User: What is the target, and where does the binder sit?

Model: It is a MafI family immunity protein from Mucilaginibacter, possibly a single domain. The binder, a nanobody, covers a mostly helical surface where aromatic side chains lie among acidic ones. All structures and outcomes here are computed, so experiments could show otherwise.

User: The target sequence is: MVFGYRKLNRALKELISKAKETALPQKDITSAEEFVEYGEPLLALEQLVEQLFEFSIPISAELYDAVEQCGILMDMPADKYFYLKELIK

The starting nanobody is: EVQLVESGGGTVQPGGSLRLSCEVSGTISRKMLLGWDRQAPGKQRELVATITYRGLTFYADSVKGRFAISRDKDKNTVYLEMNNLKPEDTAVYYCDVNKFFLLSGTGNESWGQGTQVTVSS

Structure prediction before any mutation:
């Protein structure tokens, strides 16, 4: 979505910033950053959400809110990320 | 590998209720979402309800407040309580197991054979 790229990139960078505060390995952070840089916002979000849940990494409610914001900006139905709520401490 | 066996479908009048059951055989991991989809004739398959390993639920807007998904971990069974049924709920209902991934959550879905629900006046 052309109109959404600037706003979406900001939201993804905010999410990545919060993800750096979790136990998520640096390689997953670096991968997400590269996806944002190369214009692959979906792959960036997918990488972060998938790795957080796969390895049961605890997250803050604020991180979940950042995921939700990215999902809303991508017109993504909530069933694709709602389960991340199980990781909120 | 999981196998799914659905039951509980039937024909009811508008406003009626049905309870669908799905026996799940095999190992269910924390990464699996259990749920129900439905497909009416000539329509695309659509999500009805999903439940996580720990019991968090999600519902399509069209069924929210009328349907309730639950699971019994001891029996490895997923249920869909359907209340206040409407003609537009007429469809084949499928129990499914999906790996949870965002947009690549298109890992092979496992489906049961489906069970027909018909709501007619």

Numbering runs sequentially along each chain, with no antibody scheme. Each variant alters the template, the best nanobody so far. Is Thr57Ile/Phe101Trp predicted to be an improvement?

Model: No, it is predicted to be roughly equal, so the template stays. CDR2 position 57 only grazes target Phe82 either way. In CDR3, Trp101 rests more fully against target Glu50, but the light touch on Tyr83 goes.

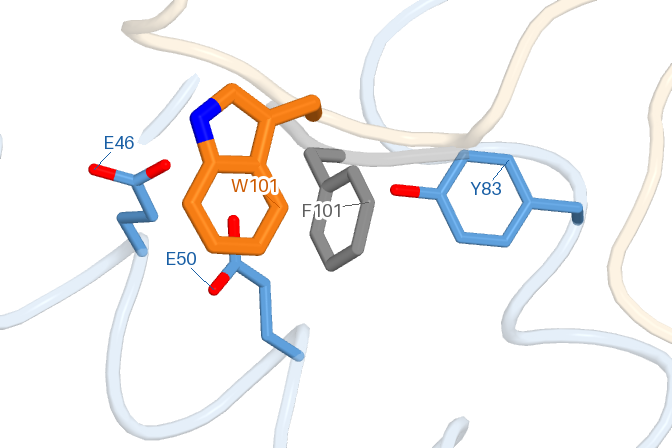
Phe101Trp beside target Glu46, Glu50 and Tyr83, with the old side chain gray, the new one orange and target residues blue. In every panel, a dashed line is a polar contact in that particular model; only those that persist from model to model count as bonds in the text.

User: Is Thr52Val/Arg54Tyr likely to make the binder stickier?

Model: No, likely less sticky, and it has no reliable placement. Both original CDR2 residues hydrogen-bond to target Glu86, and Thr52 also meets Phe82 and Tyr83. Valine lacks threonine's hydroxyl and tyrosine lacks arginine's charge, so either could suit this acidic spot poorly.

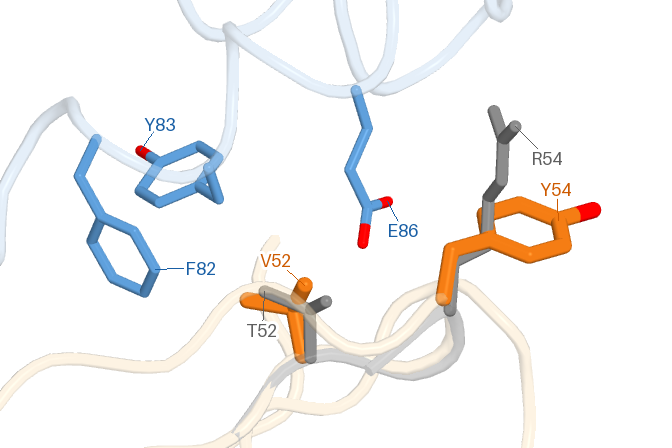
Thr52Val/Arg54Tyr laid onto the earlier pose, with target Phe82, Tyr83 and Glu86.

User: Would Leu33Asn/Ser104Arg be expected to bind less well?

Model: Yes, less well in the prediction, with an uncertain pose. CDR1's Leu33 lies against target Tyr83, and CDR3's Ser104 hydrogen-bonds to target Glu46. Asparagine may be too polar for the ring, or arginine too large for serine's place.

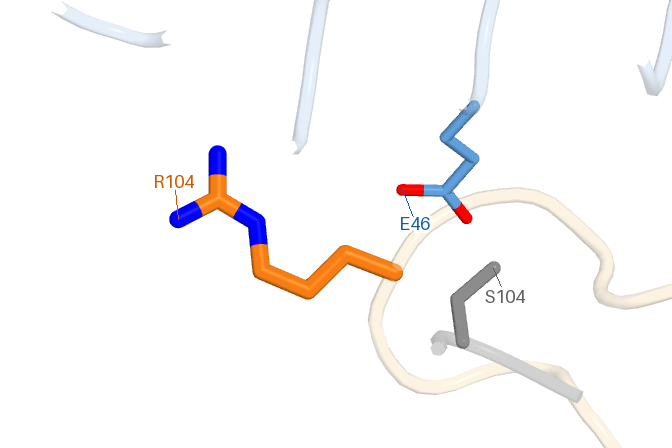
Ser104Arg laid onto the earlier pose, with target Glu46.

User: Is Arg54Gln/Leu102Gln predicted to bind more tightly?

Model: No, predicted binding is essentially unchanged, and the template stands. Gln54 still touches target Glu86 without arginine's hydrogen bonds, suggesting that the positive charge is dispensable. CDR3 position 102 loses only a faint contact with target Glu46.

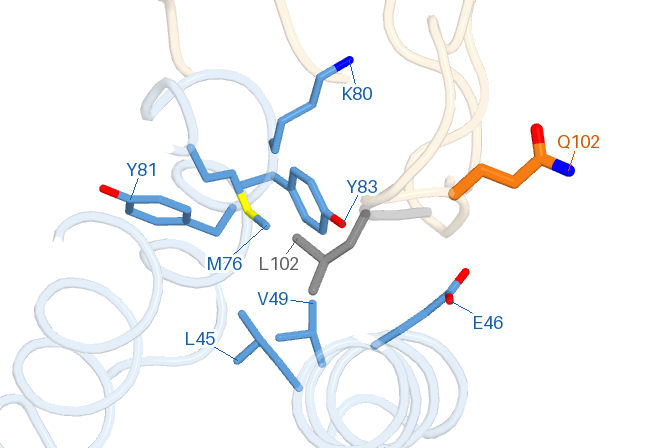
Leu102Gln with target residues including Leu45, Glu46 and Met76.

User: Does Leu56Met/Leu103Gly improve on the template?

Model: No, it is a predicted step backward, with no dependable pose. CDR2's Leu56 sits against target Lys85 and Glu86, while CDR3's Leu103 covers target Leu42. Glycine removes that hydrophobic cover and may loosen the loop, though the flexible methionine could also contribute.

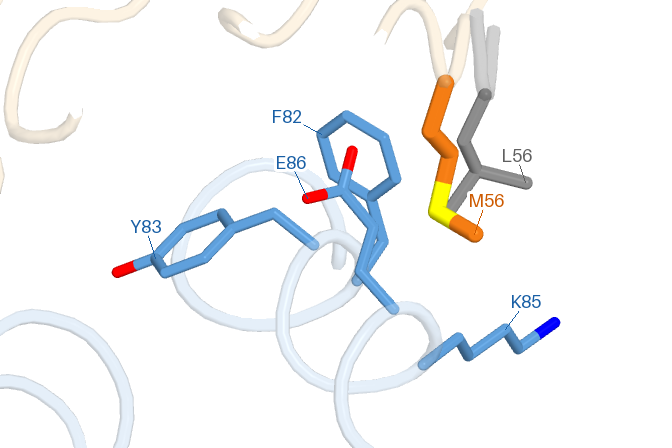
Leu56Met with target Phe82, Tyr83, Lys85 and Glu86.

User: Is Lys31Leu/Leu56Val likely to be stickier?

Model: Yes, likely stickier, and it becomes the template. CDR1 position 31 gives up a salt bridge to target Glu54, but leucine lies against both Glu54 and Phe53. Val56 keeps target Lys85 and Glu86 and adds Phe82. Binder Arg30 also gains hydrogen bonds to the target's Ser56 and Phe53 backbone. Together, these contacts seem to outweigh the salt bridge.

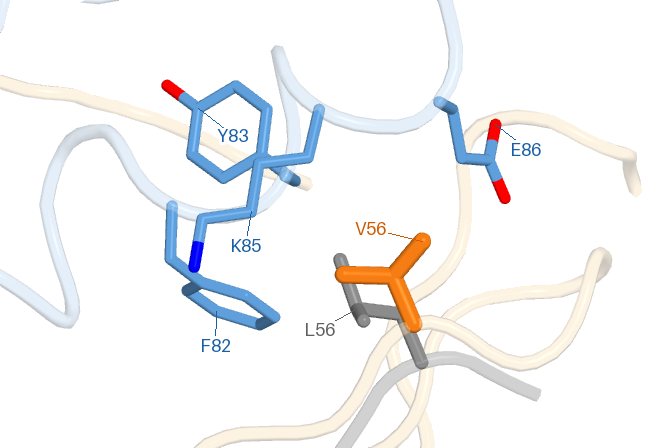
Leu56Val with target Phe82, Tyr83, Lys85 and Glu86.

User: Would Leu31Tyr/Thr57Val bind less well?

Model: Yes, far less well by prediction, and its position is unresolved. Tyrosine may be too bulky where Leu31 fits against target Phe53 and Glu54. Thr57 only brushes target Phe82 and accepted isoleucine earlier, making tyrosine the likelier cause.

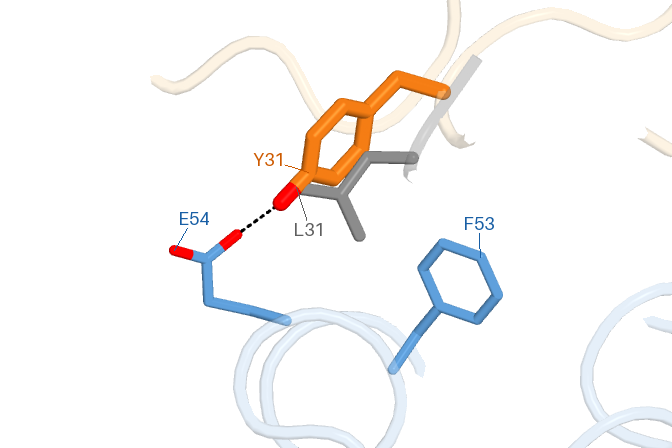
Leu31Tyr with target Phe53 and Glu54.

User: Does Asn98Arg bind more tightly?

Model: Yes, it is modelled to bind more tightly and is carried forward. CDR3's Asn98 has no lasting target contact, whereas arginine just reaches target Asp79. Charge attraction may help, though so light a touch hardly explains the gain.

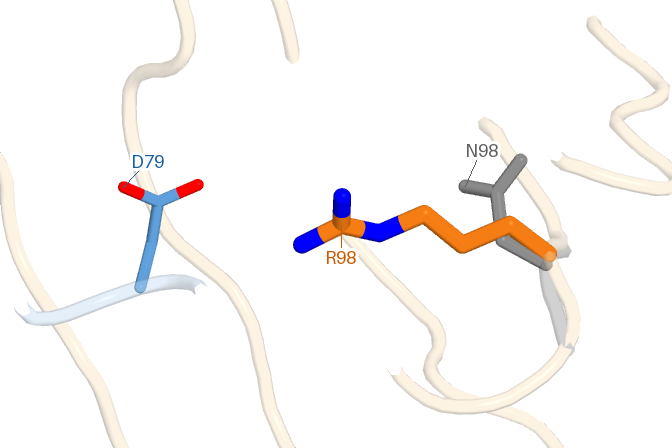
Asn98Arg with target Asp79.

User: Is Arg30Lys predicted to be an improvement?

Model: No, a predicted step backward. In this template, CDR1's Arg30 hydrogen-bonds to the target's Ser56 and Glu54 backbone. Lysine merely skims target Phe53 and Ser56, and a new contact between binder Leu102 and target Met76 does not compensate. Since the charge is retained, arginine's reach and multiple donors probably matter.

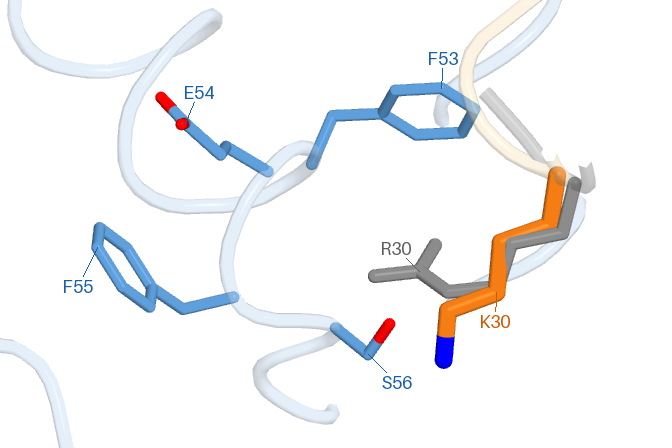
Arg30Lys with target Phe53, Glu54, Phe55 and Ser56.

User: Is Leu33Tyr/Phe58Arg likely to make it stickier?

Model: No, likely far less sticky, with no trustworthy pose. CDR2's Phe58 spans target Ala78, Asp79 and Phe82, and arginine may be a poor substitute for that flat, nonpolar ring. Tyrosine could also crowd the place where Leu33 meets target Tyr83.

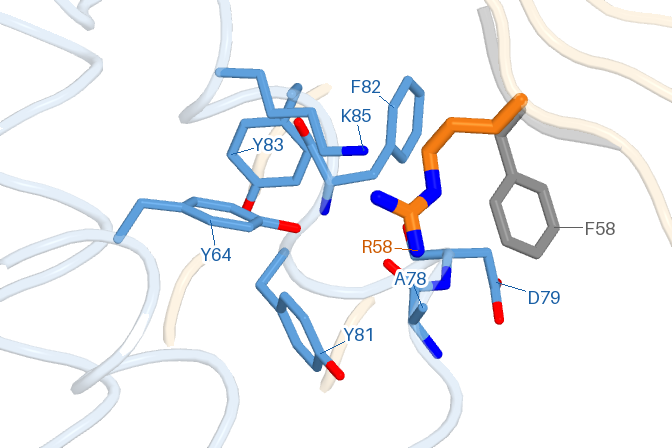
Phe58Arg laid onto the earlier pose, with target residues including Ala78, Asp79 and Phe82.

User: Would Thr52Asp/Phe100Leu be expected to bind less well?

Model: Yes, it is expected to bind much less well, and it finds no settled placement. Aspartate puts a negative charge where Thr52 hydrogen-bonds to target Glu86, inviting repulsion. Leucine also replaces the CDR3 ring touching target Glu50, Phe53, Glu54 and Tyr83, so the two effects cannot be separated.

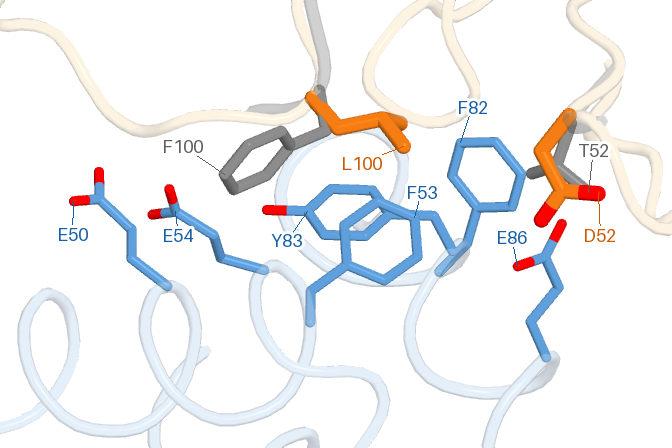
Thr52Asp/Phe100Leu laid onto the earlier pose, with target residues including Phe53, Tyr83 and Glu86.

User: Does Tyr53Gln/Val56Thr bind more tightly?

Model: No, predicted binding is far weaker. Thr56 gains a hydrogen bond to target Glu86 but loses Lys85, and binder Leu102 picks up target Met76. Meanwhile, binder positions 53 and 54 both lose their backbone hydrogen bonds to target Glu86. One new side-chain bond apparently cannot replace that arrangement in CDR2.

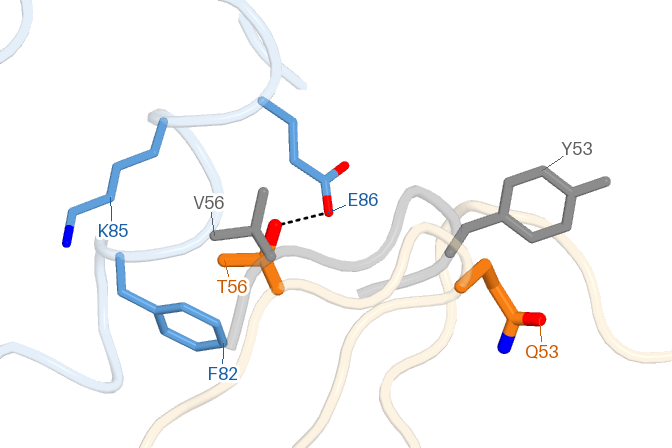
Tyr53Gln/Val56Thr with target Phe82, Lys85 and Glu86.

User: Is Val56Arg/Phe58Tyr an improvement?

Model: No, it is a large predicted step backward, and the pose is unreliable. Val56 nestles against target Phe82, Lys85 and Glu86, where arginine adds bulk and could be repelled by the lysine. Tyrosine's hydroxyl may also disturb the ring's fit against target Ala78, Asp79 and Phe82.

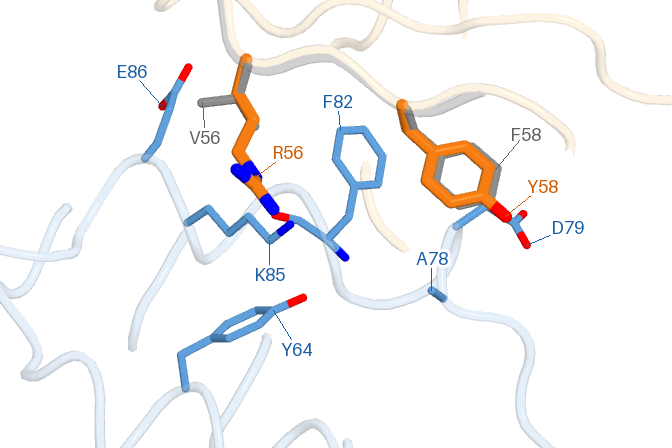
Val56Arg/Phe58Tyr laid onto the earlier pose, with target residues including Ala78, Phe82 and Lys85.

User: Is Thr52Ser/Arg54Tyr likely to be stickier?

Model: No, likely much less sticky, without a clear pose. Both original residues hydrogen-bond to target Glu86, and serine keeps the hydroxyl for doing so. Arg54Tyr now appears in two weaker variants while glutamine was tolerated, which casts suspicion on the tyrosine without isolating it.

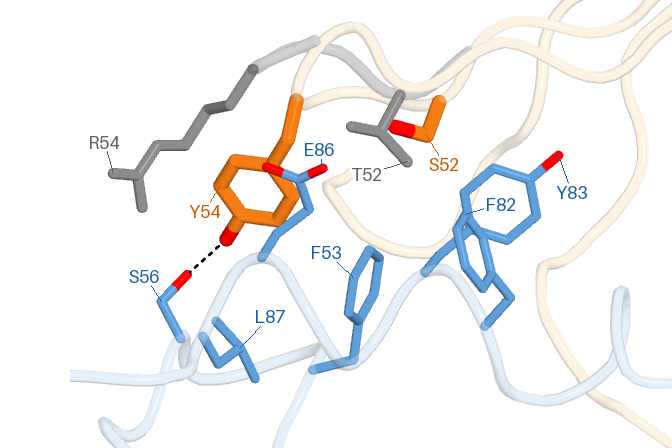
Thr52Ser/Arg54Tyr with target residues including Phe82, Tyr83 and Glu86.

User: Would Phe100Pro/Phe101Thr bind less well?

Model: No, it is predicted to bind better and becomes the template. Pro100 keeps target Phe53 and Tyr83 while letting go of Glu50 and Glu54. Thr101 lightly touches target Glu46 and Lys80, besides Glu50 and Tyr83 as before. Binder Leu33 gains target Phe82, and binder Leu102 gains target Met76. Proline's rigidity and the reduced bulk may help CDR3 settle.

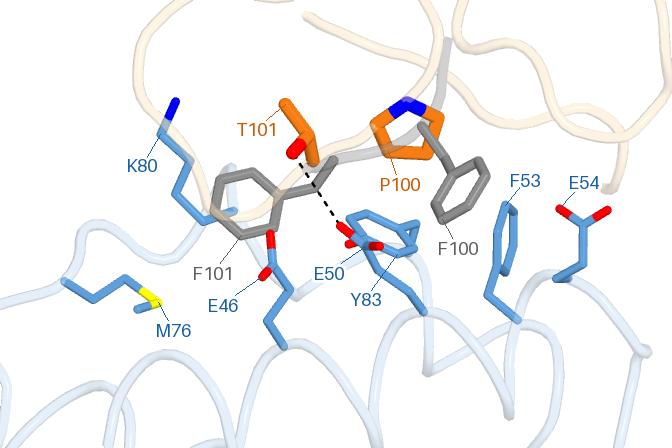
Phe100Pro/Phe101Thr with target residues including Glu50, Phe53 and Tyr83.

User: Does Thr50Ser/Thr52Ser bind more tightly?

Model: Yes, predicted binding is tighter, and both replacements stay. In CDR2, Ser50 still meets target Phe82. Ser52 keeps its hydrogen bond to target Glu86 but leaves Phe82 and Tyr83. The backbone of binder Leu102 gains a hydrogen bond to target Glu46. Dropping two methyl groups may allow closer seating, and the result adds to the suspicion of Arg54Tyr.

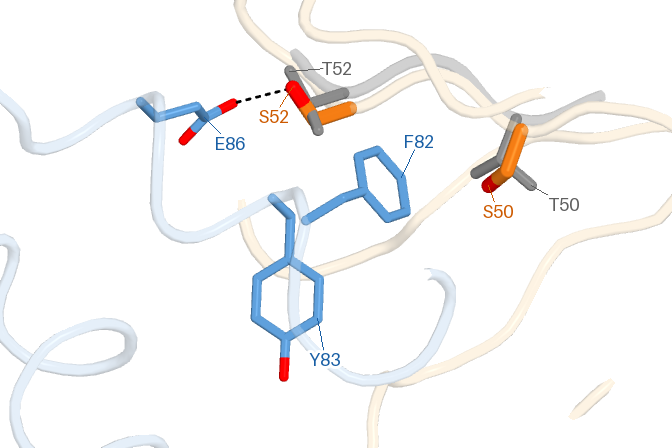
Thr50Ser/Thr52Ser with target Phe82, Tyr83 and Glu86.

User: Is Ile51Val/Pro100Ile predicted to improve on the template?

Model: No, it is a large predicted step backward. Locally, little changes: CDR2 position 51 still grazes target Phe82, and Ile100 touches target Phe53 and Tyr83. However, binder Leu102 loses target Leu45 and Glu46, including the hydrogen bond. Binder Arg30 and Arg98 gain bonds to the target backbone at Phe53 and Asp79 respectively, but Arg98 nears the like charge of target Lys80. Proline may therefore be holding CDR3 in shape, although Ile51Val could contribute.

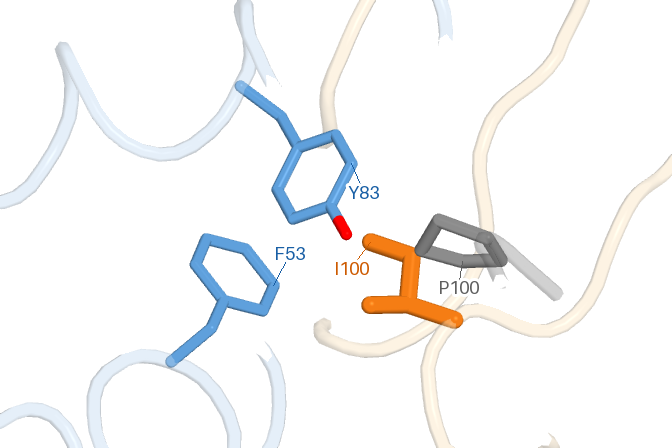
Pro100Ile with target Phe53 and Tyr83.

User: Which design is best overall?

Model: The one carrying Lys31Leu/Thr50Ser/Thr52Ser/Leu56Val/Asn98Arg/Phe100Pro/Phe101Thr. It is predicted to bind far better than the start, with a confidently modelled interface.

Its sequence is: EVQLVESGGGTVQPGGSLRLSCEVSGTISRLMLLGWDRQAPGKQRELVASISYRGVTFYADSVKGRFAISRDKDKNTVYLEMNNLKPEDTAVYYCDVRKPTLLSGTGNESWGQGTQVTVSS

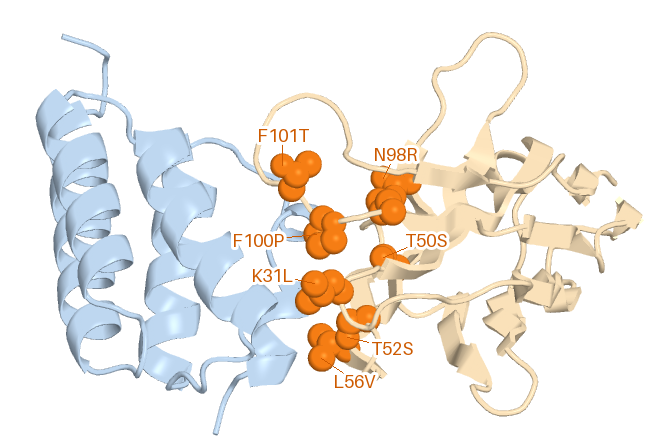
The final complex, with the target pale blue, the binder pale orange and side chains that differ from the start as orange spheres.

User: What does this target want from a binder?

Model: The predictions favor a close fit over target Phe53, Phe82 and Tyr83, supplied by the binder's Leu31, Leu33, Val56, Phe58 and Pro100. Binder Leu102 and Leu103 extend the nonpolar cover to target Leu42, Leu45, Val49 and Met76.

Hydrogen bonds secure the edges. Target Glu86 takes a small hydroxyl side chain at binder position 52 and the backbone at 53 and 54, while target Glu46 takes the backbone of binder Leu102. The binder also does well with serine at 50, threonine at 101, arginine at 30 reaching target Ser56, and arginine at 98 near target Asp79.

On the binder, the predictions argue against lysine at 30, tyrosine at 31, 33 or 54, aspartate at 52, arginine at 56 or 58, glycine at 103, and giving up Tyr53 or Pro100. Apart from lysine at 30, these warnings all come from paired replacements, so each is tentative.